The binder covered a patch on a response regulatory domain-containing protein from Methylobacteriaceae, made of one face of a helix and the loops beside it. Greasy side chains lay along this surface, with mostly acidic ones around them.

Target sequence: MSIPPNASATRVLIVEDEDLVRMMAVDMLEDAGFAVVEAACADEAWAILQSRSDIGVLFTDIEMPGSMNGFVLAARVAERWPQIRLVITSGRCRPAPRDVPDHGMFVPKPYLADQVLRAFERARAH

Starting binder, a 91-residue minibinder: SRRRRRLERMKEKLREELRESLEEIRELRRKIESGEATDEDREEFAWYKEYRVRWLEMVVEYIKNTDTLPDEEERFFKEMVKKLKEEVKNV

In silico complex, binder last:
């Protein structure tokens, strides 16, 4: 019945190069009450992060084309903006446990809304 | 509404990707069965079999549970997923 306490106040940057997957993730997160900003690659995500101060969660795929992958993006974000909660997802790559930044969470693809929301809550607790 | 437009764009994109995936899977299958496939072709086929077809099926299920589909559109999505699964299964 109730919306999660932080959903309406939390802005999520989703980074996903697959248009269809990104549209689905945006739809499910907005339906859960999050404000969502989207990026199609790590470079776009980086530019958004440099221009905004209101991102609370980075939700990124690690399997992305471009100059850096989502793992590198997540590591850099953890270093530069330690207040941002990190949730990483993958369907083809299986990251080693050490590849996930400390306090970050991993969600395997395919995923359901409940899995993602639980990861957001757990990452925030750290 | 903004959400309605996003759902419609998702369905349009899903139709496109289902058709494109089926065409690509059939070509890769043809190459594998004829002995013409490269290692890269086999890797791409495995990607469809192990990842892409499952993900497309999940998006179809998401849309079915989130939107009300005309019977014809629902049948189209179901038939396309069935074809994709059949094409990756027998190689």
């Amino acid at each position: 019945m109730s919306i999660p306490p932080n959903a309406s106040a939390t802005r999520v940057l989703i980074v996903e190069d697959e248009d269809l997957v990104r549209m689905m993730a945006v739809d499910m997160l907005e339906d859960a009450g999050f404000a969502v900003v989207e990026a199609a690659c790590a470079d776009e995500a980086w530019a958004i992060l440099q221009s905004r101060s209101d991102i609370g969660v980075l939700f990124t795929d690690i399997e992305m084309p471009g100059s850096m992958n989502g793992f590198v993006l997540a590591a850099r974000v953890a270093e530069r903006w330690p207040q941002i909660r990190l949730v990483i997802t993958s369907g083809r790559c299986r990251p080693a446990p050490r590849d996930v930044p400390d306090h970050g969470m991993f969600v395997p693809k395919p995923y359901l809304a409940d899995q993602v929301l639980r990861a957001f809550e757990r990452a925030r607790a750290h | 509404s903004r959400r309605r437009r996003r759902l419609e764009r998702m369905k349009e994109k899903l139709r496109e990707e289902l058709r494109e995936s089926l065409e690509e899977i059939r070509e890769l299958r043809r190459k594998i069965e004829s002995g013409e496939a490269t290692d890269e072709d086999r890797e791409e086929f495995a990607w469809y079999k192990e990842y892409r077809v499952r993900w497309l099926e999940m998006v179809v299920e998401y849309i079915k549970n989130t939107d009300t589909l005309p019977d014809e559109e629902e049948r189209f999505f179901k038939e396309m997923v069935k074809k994709l699964k059949e094409e990756v299964k027998n190689v």

The binder's first helix ran past target L20 and M23, with arginines reaching the acidic D27, E30 and D31. Its second helix met target V21, M24 and M28 and the loops carrying R92, P110 and Y111. Each variant made one replacement in the binder and was compared with the current lead, initially the starting design. The structures and binding effects described here may be plausible, but all were computed and none measured.

## Variant 1: R54K

R54K, in the binder's second helix, ranked higher than the starting design and became the current lead. Arginine had only grazed target P110, and lysine did the same. The replacement kept the positive charge on a smaller group, but the contacts offered no explanation for the gain.

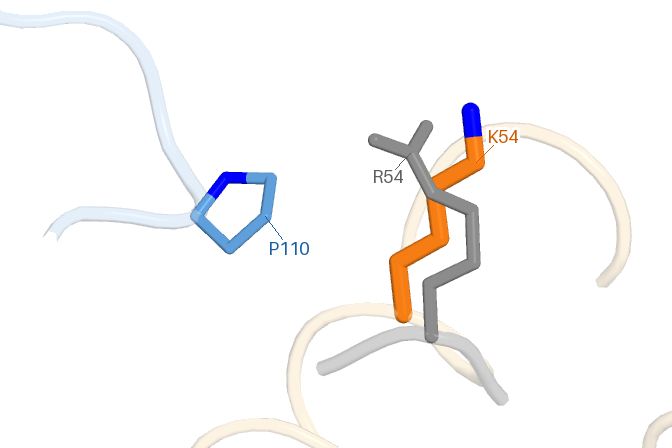
R54K beside target P110, with the old side chain in gray, the new one in orange and target residues in blue. Dashes in these pictures mark polar contacts in a single prediction; the discussion ignores those that don't recur across predictions.

## Variant 2: L14R

With L14R in the first helix, the binder was far less likely to bind, by the model. Leucine had rested against target L20. Arginine still reached L20 and added a salt bridge to target D19, but the binder settled in a different position. Its R3 lost hold of target D31, and its R6 came close to the like charge of target R22. A long, charged side chain probably suited this greasy spot poorly, and the new salt bridge did not make up for the disruption.

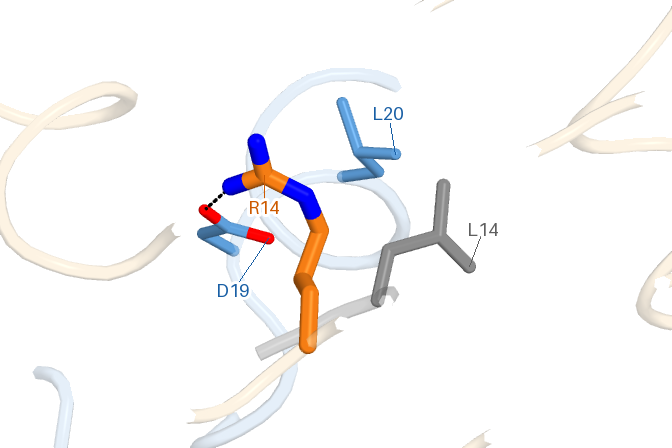
L14R with target D19 and L20, the old binder superimposed on the new pose.

## Variant 3: R2E

R2E left the ranking essentially unchanged and was not kept. Arginine, at the start of the first helix, had formed a salt bridge with target E30, whereas glutamate found no lasting partner. That pair seemed dispensable, perhaps because it was exposed to water and binder R6 also paired with E30.

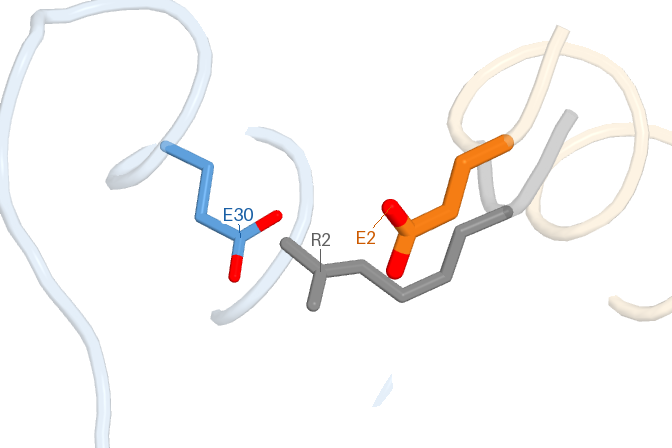
R2E near target E30.

## Variant 4: Y62F

The Y62F variant was inferior by the score. In the second helix, tyrosine had lain against target M24, D27 and M28, hydrogen bonding to D27 and to the backbone of M28. Phenylalanine stayed against M24 and D27 but lost both the hydrogen bonding and the contact with M28. Since the two side chains differ only by a hydroxyl, that group probably anchored the ring where the greasy surface turned polar.

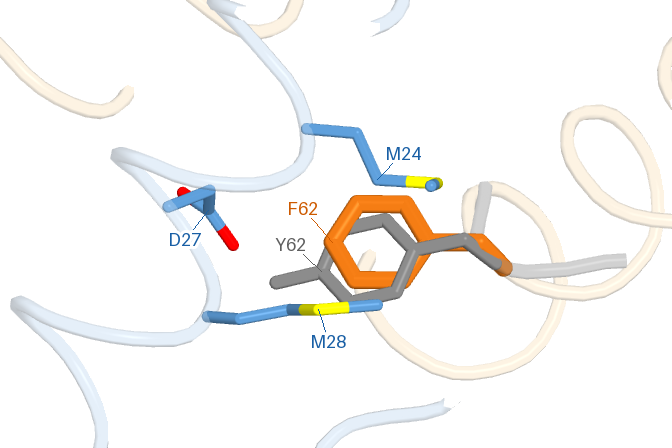
Y62F with target M24, D27 and M28.

## Variant 5: K13R

K13R ranked level with the current lead, which stayed in place. Lysine at this first-helix position had leaned on target L20, and arginine extended the contact to M23. Elsewhere, binder Y51 lost touch with target R92, and binder W55 with target E18. Either basic residue could apparently lay its hydrocarbon stem along the target, and the extra reach brought no net benefit.

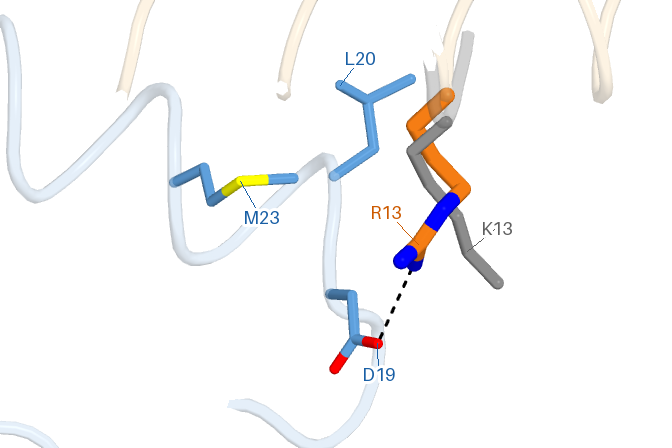
K13R with target D19, L20 and M23.

## Variant 6: L7F

By the model, L7F made binding neither more nor less likely, and leucine was retained. It had only brushed target D27 from the first helix, while the larger phenylalanine pressed against that residue. An aromatic ring has little to offer a carboxylate, which may be why the closer fit went unrewarded. Other contacts were both gained and lost.

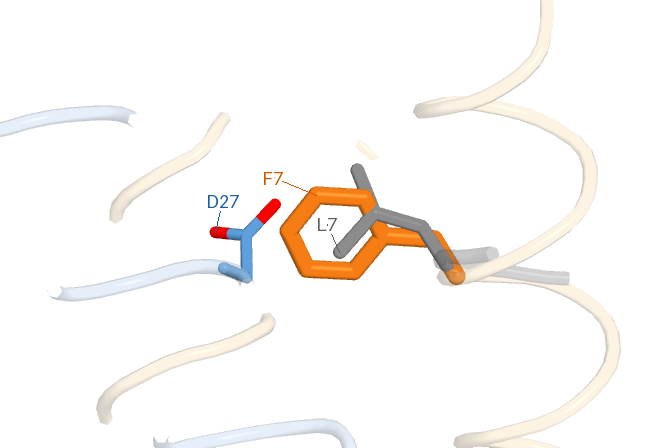
L7F beside target D27.

## Variant 7: E17T

E17T proved superior by the score and was carried forward alongside R54K. Both glutamate and threonine touched target L20 from the first helix. With threonine, binder M10 also reached L20, R6 reached target M23, and E44 formed a salt bridge with target R92, although some second-helix contacts lapsed. A compact, uncharged side chain was plausibly a better neighbor for leucine, especially with the acidic target residues E18 and D19 close by in sequence.

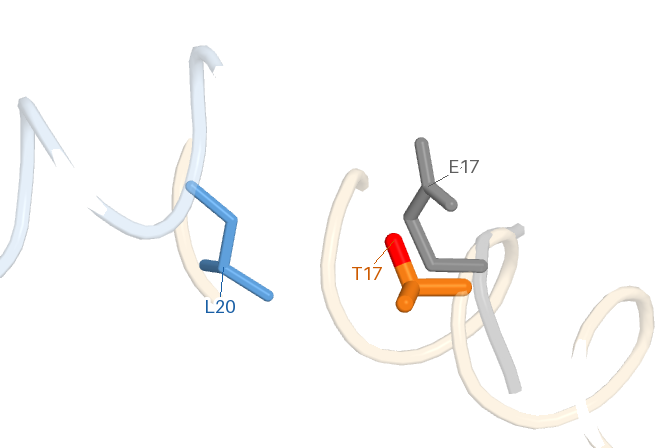
E17T against target L20.

## Variant 8: T17A

T17A ranked lower than the current lead, so threonine stayed. Alanine was left at the very edge of contact with target L20, and the contacts that binder R6, M10 and E44 had gained with threonine disappeared. Being uncharged was evidently not enough to match threonine. The position seemed also to need enough bulk to reach L20.

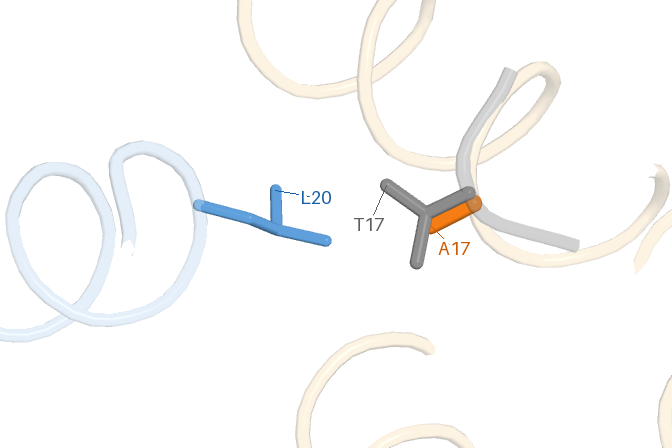
T17A beside target L20.

## Variant 9: Y62I

The model judged Y62I less likely to bind. Isoleucine touched only target M24, giving up the tyrosine's packing and hydrogen bonds with D27 and M28. Some first-helix contacts slipped as well. Together with Y62F, this suggested that a hydrophobic side chain alone fell short, and that the site favored a long ring with a polar tip.

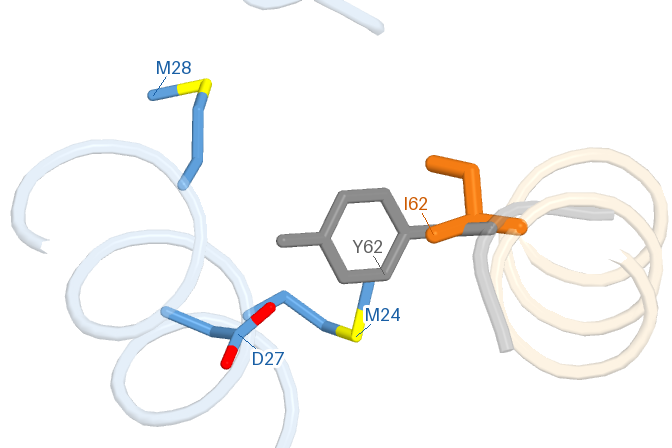
Y62I with target M24, D27 and M28.

## Variant 10: V91L

V91L made no real difference to the ranking and was set aside. This was the binder's last residue, in a loop, and neither valine nor leucine engaged the target consistently. An extra carbon there had little to act on.

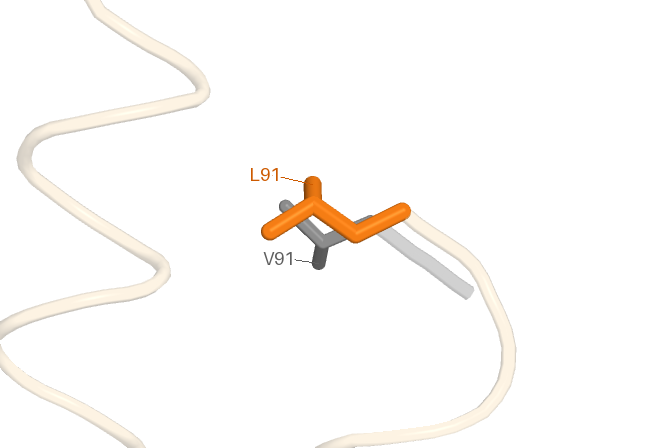
V91L, with no target residue near enough to be drawn.

## Variant 11: L14Y

The L14Y variant was on a par with the current lead by the score, and leucine remained. Tyrosine took over the contact with target L20, although binder M10 lost its own. Because this large ring was tolerated, the trouble with arginine at the same position probably lay in its charge more than its size.

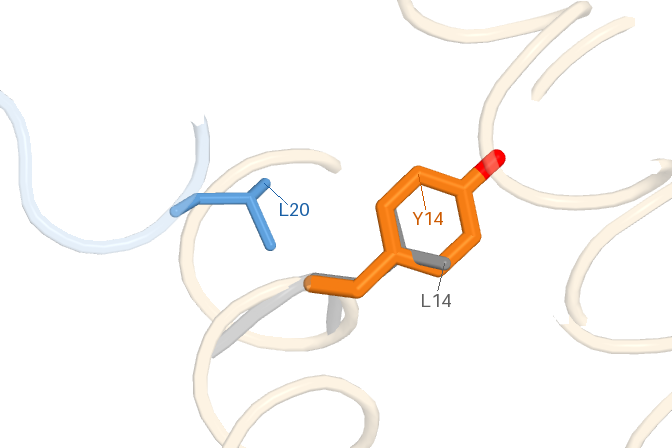
L14Y against target L20.

## Variant 12: K54L

K54L ranked below the current lead. Neither lysine nor leucine held a persistent contact with the target here, yet binder M10, K13 and Y51 lost contacts with target L20, M23 and K109, respectively. The effect was presumably indirect. Lysine had now outranked both arginine and leucine, for reasons its own contacts did not reveal.

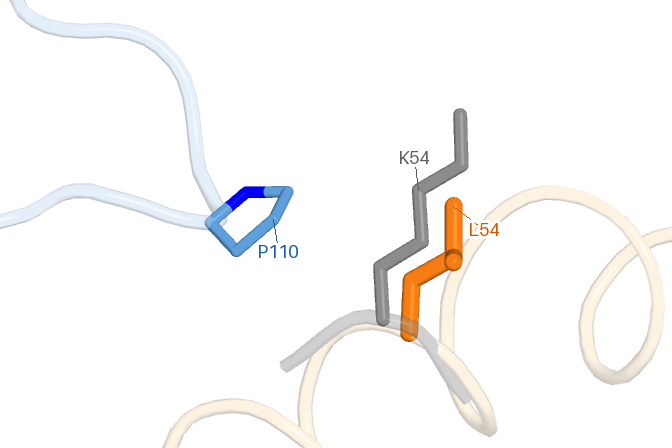
K54L near target P110.

## Variant 13: M58V

With M58V, predicted binding was about as likely as before, and the replacement was not adopted. Methionine had stretched from the second helix across target P110, Y111 and L112. The shorter valine kept P110 and met M24 instead, while binder W55 picked up target M24 and Y111. The neighboring tryptophan may have compensated, so this hydrophobic patch appeared to allow more than one arrangement.

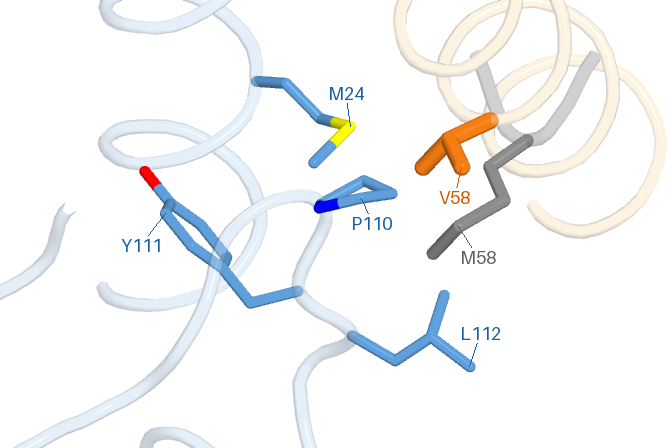
M58V with target M24, P110, Y111 and L112.

## Variant 14: W47R

W47R was neither superior nor inferior by the score, so tryptophan stayed. Its ring, in the second helix, had lain against target R92, while arginine made no stable contact. An aromatic ring is a more natural partner for arginine than another positive charge, but binder Y51 moved in against R92 and may have covered the loss.

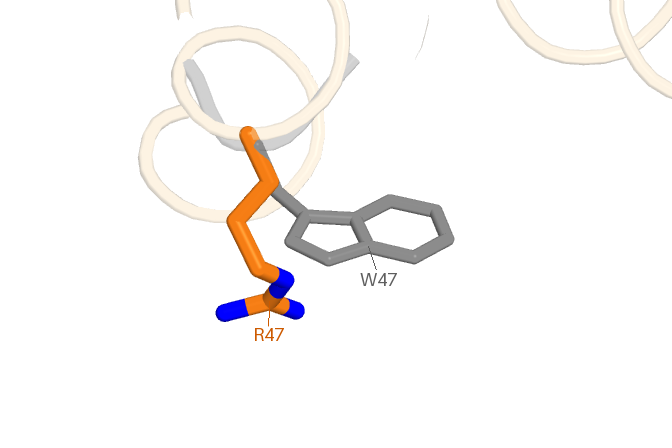
W47R with the old binder superimposed on the new pose and no target residue near enough to be drawn.

## Variant 15: T17V

T17V ranked alongside the current lead without displacing it. Valine, which has threonine's shape with a methyl in place of the hydroxyl, kept the contact with target L20. Given the poorer showing of glutamate and alanine, the useful feature was probably a small, branched, uncharged side chain, with no need for the hydroxyl.

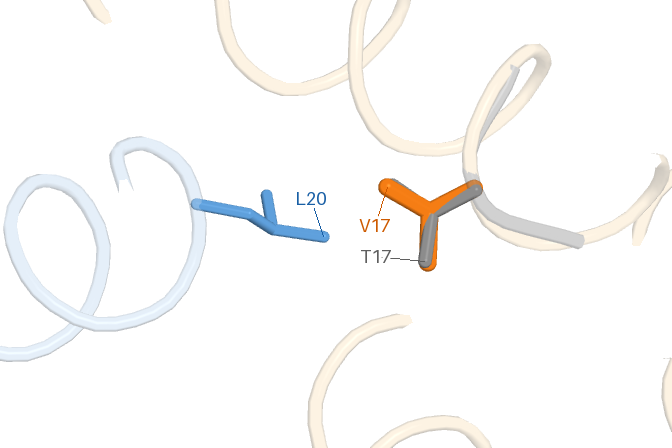
T17V against target L20.

## Variant 16: K82E

The ranking held steady with K82E, which was not carried forward. Neither lysine nor glutamate at this third-helix position had any regular contact with the target, consistent with a charge reversal passing unnoticed.

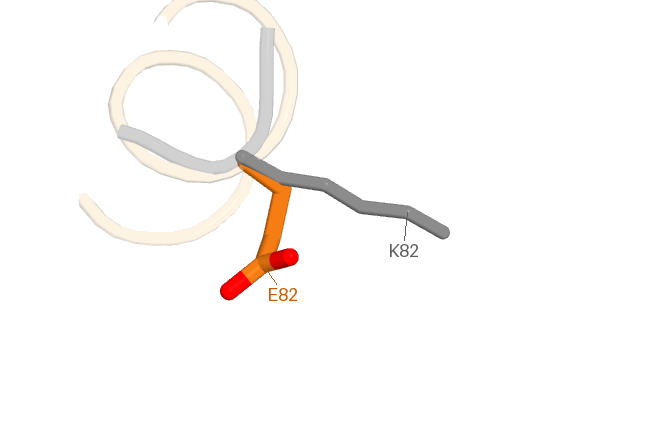
K82E, with no target residue near enough to be drawn.

## The final design and what the target favored

The best design overall carried R54K and E17T. It ranked higher than the starting binder, and its interface was predicted with confidence.

Final sequence: SRRRRRLERMKEKLRETLRESLEEIRELRRKIESGEATDEDREEFAWYKEYRVKWLEMVVEYIKNTDTLPDEEERFFKEMVKKLKEEVKNV

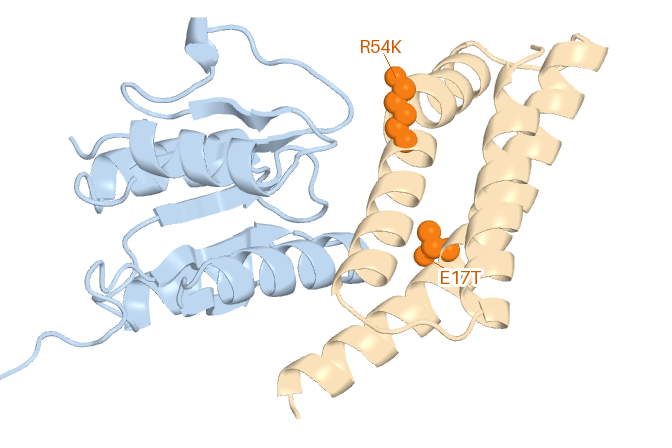
The final complex, with the target in pale blue, the binder in pale orange and the side chains that differ from the start as orange spheres.

The predictions favored a binder that covered target L20, V21, M23 and M24 with largely nonpolar surface, supplied here by M10, L14, T17, W55, V59 and the stem of K13. Next to target L20, binder position 17 did best with threonine or valine, and position 14 accepted leucine or tyrosine. At position 62, tyrosine was preferred, covering target M24 while hydrogen bonding to D27 and the backbone of M28. Position 58 could meet target P110 with either methionine or valine, and lysine was favored at 54 without an evident structural reason.

Around this core, binder R3 and R6 paired with the acidic run of target D27, E30 and D31, R52 with target E18, and E44 with target R92, though none of these binder residues was itself replaced. The peripheral contacts of binder R2 and W47 could each be spared. The predictions argued against arginine at 14, even with a salt bridge on offer, against glutamate or a side chain as small as alanine at 17, against arginine or leucine at 54, and against giving up the tyrosine hydroxyl at 62.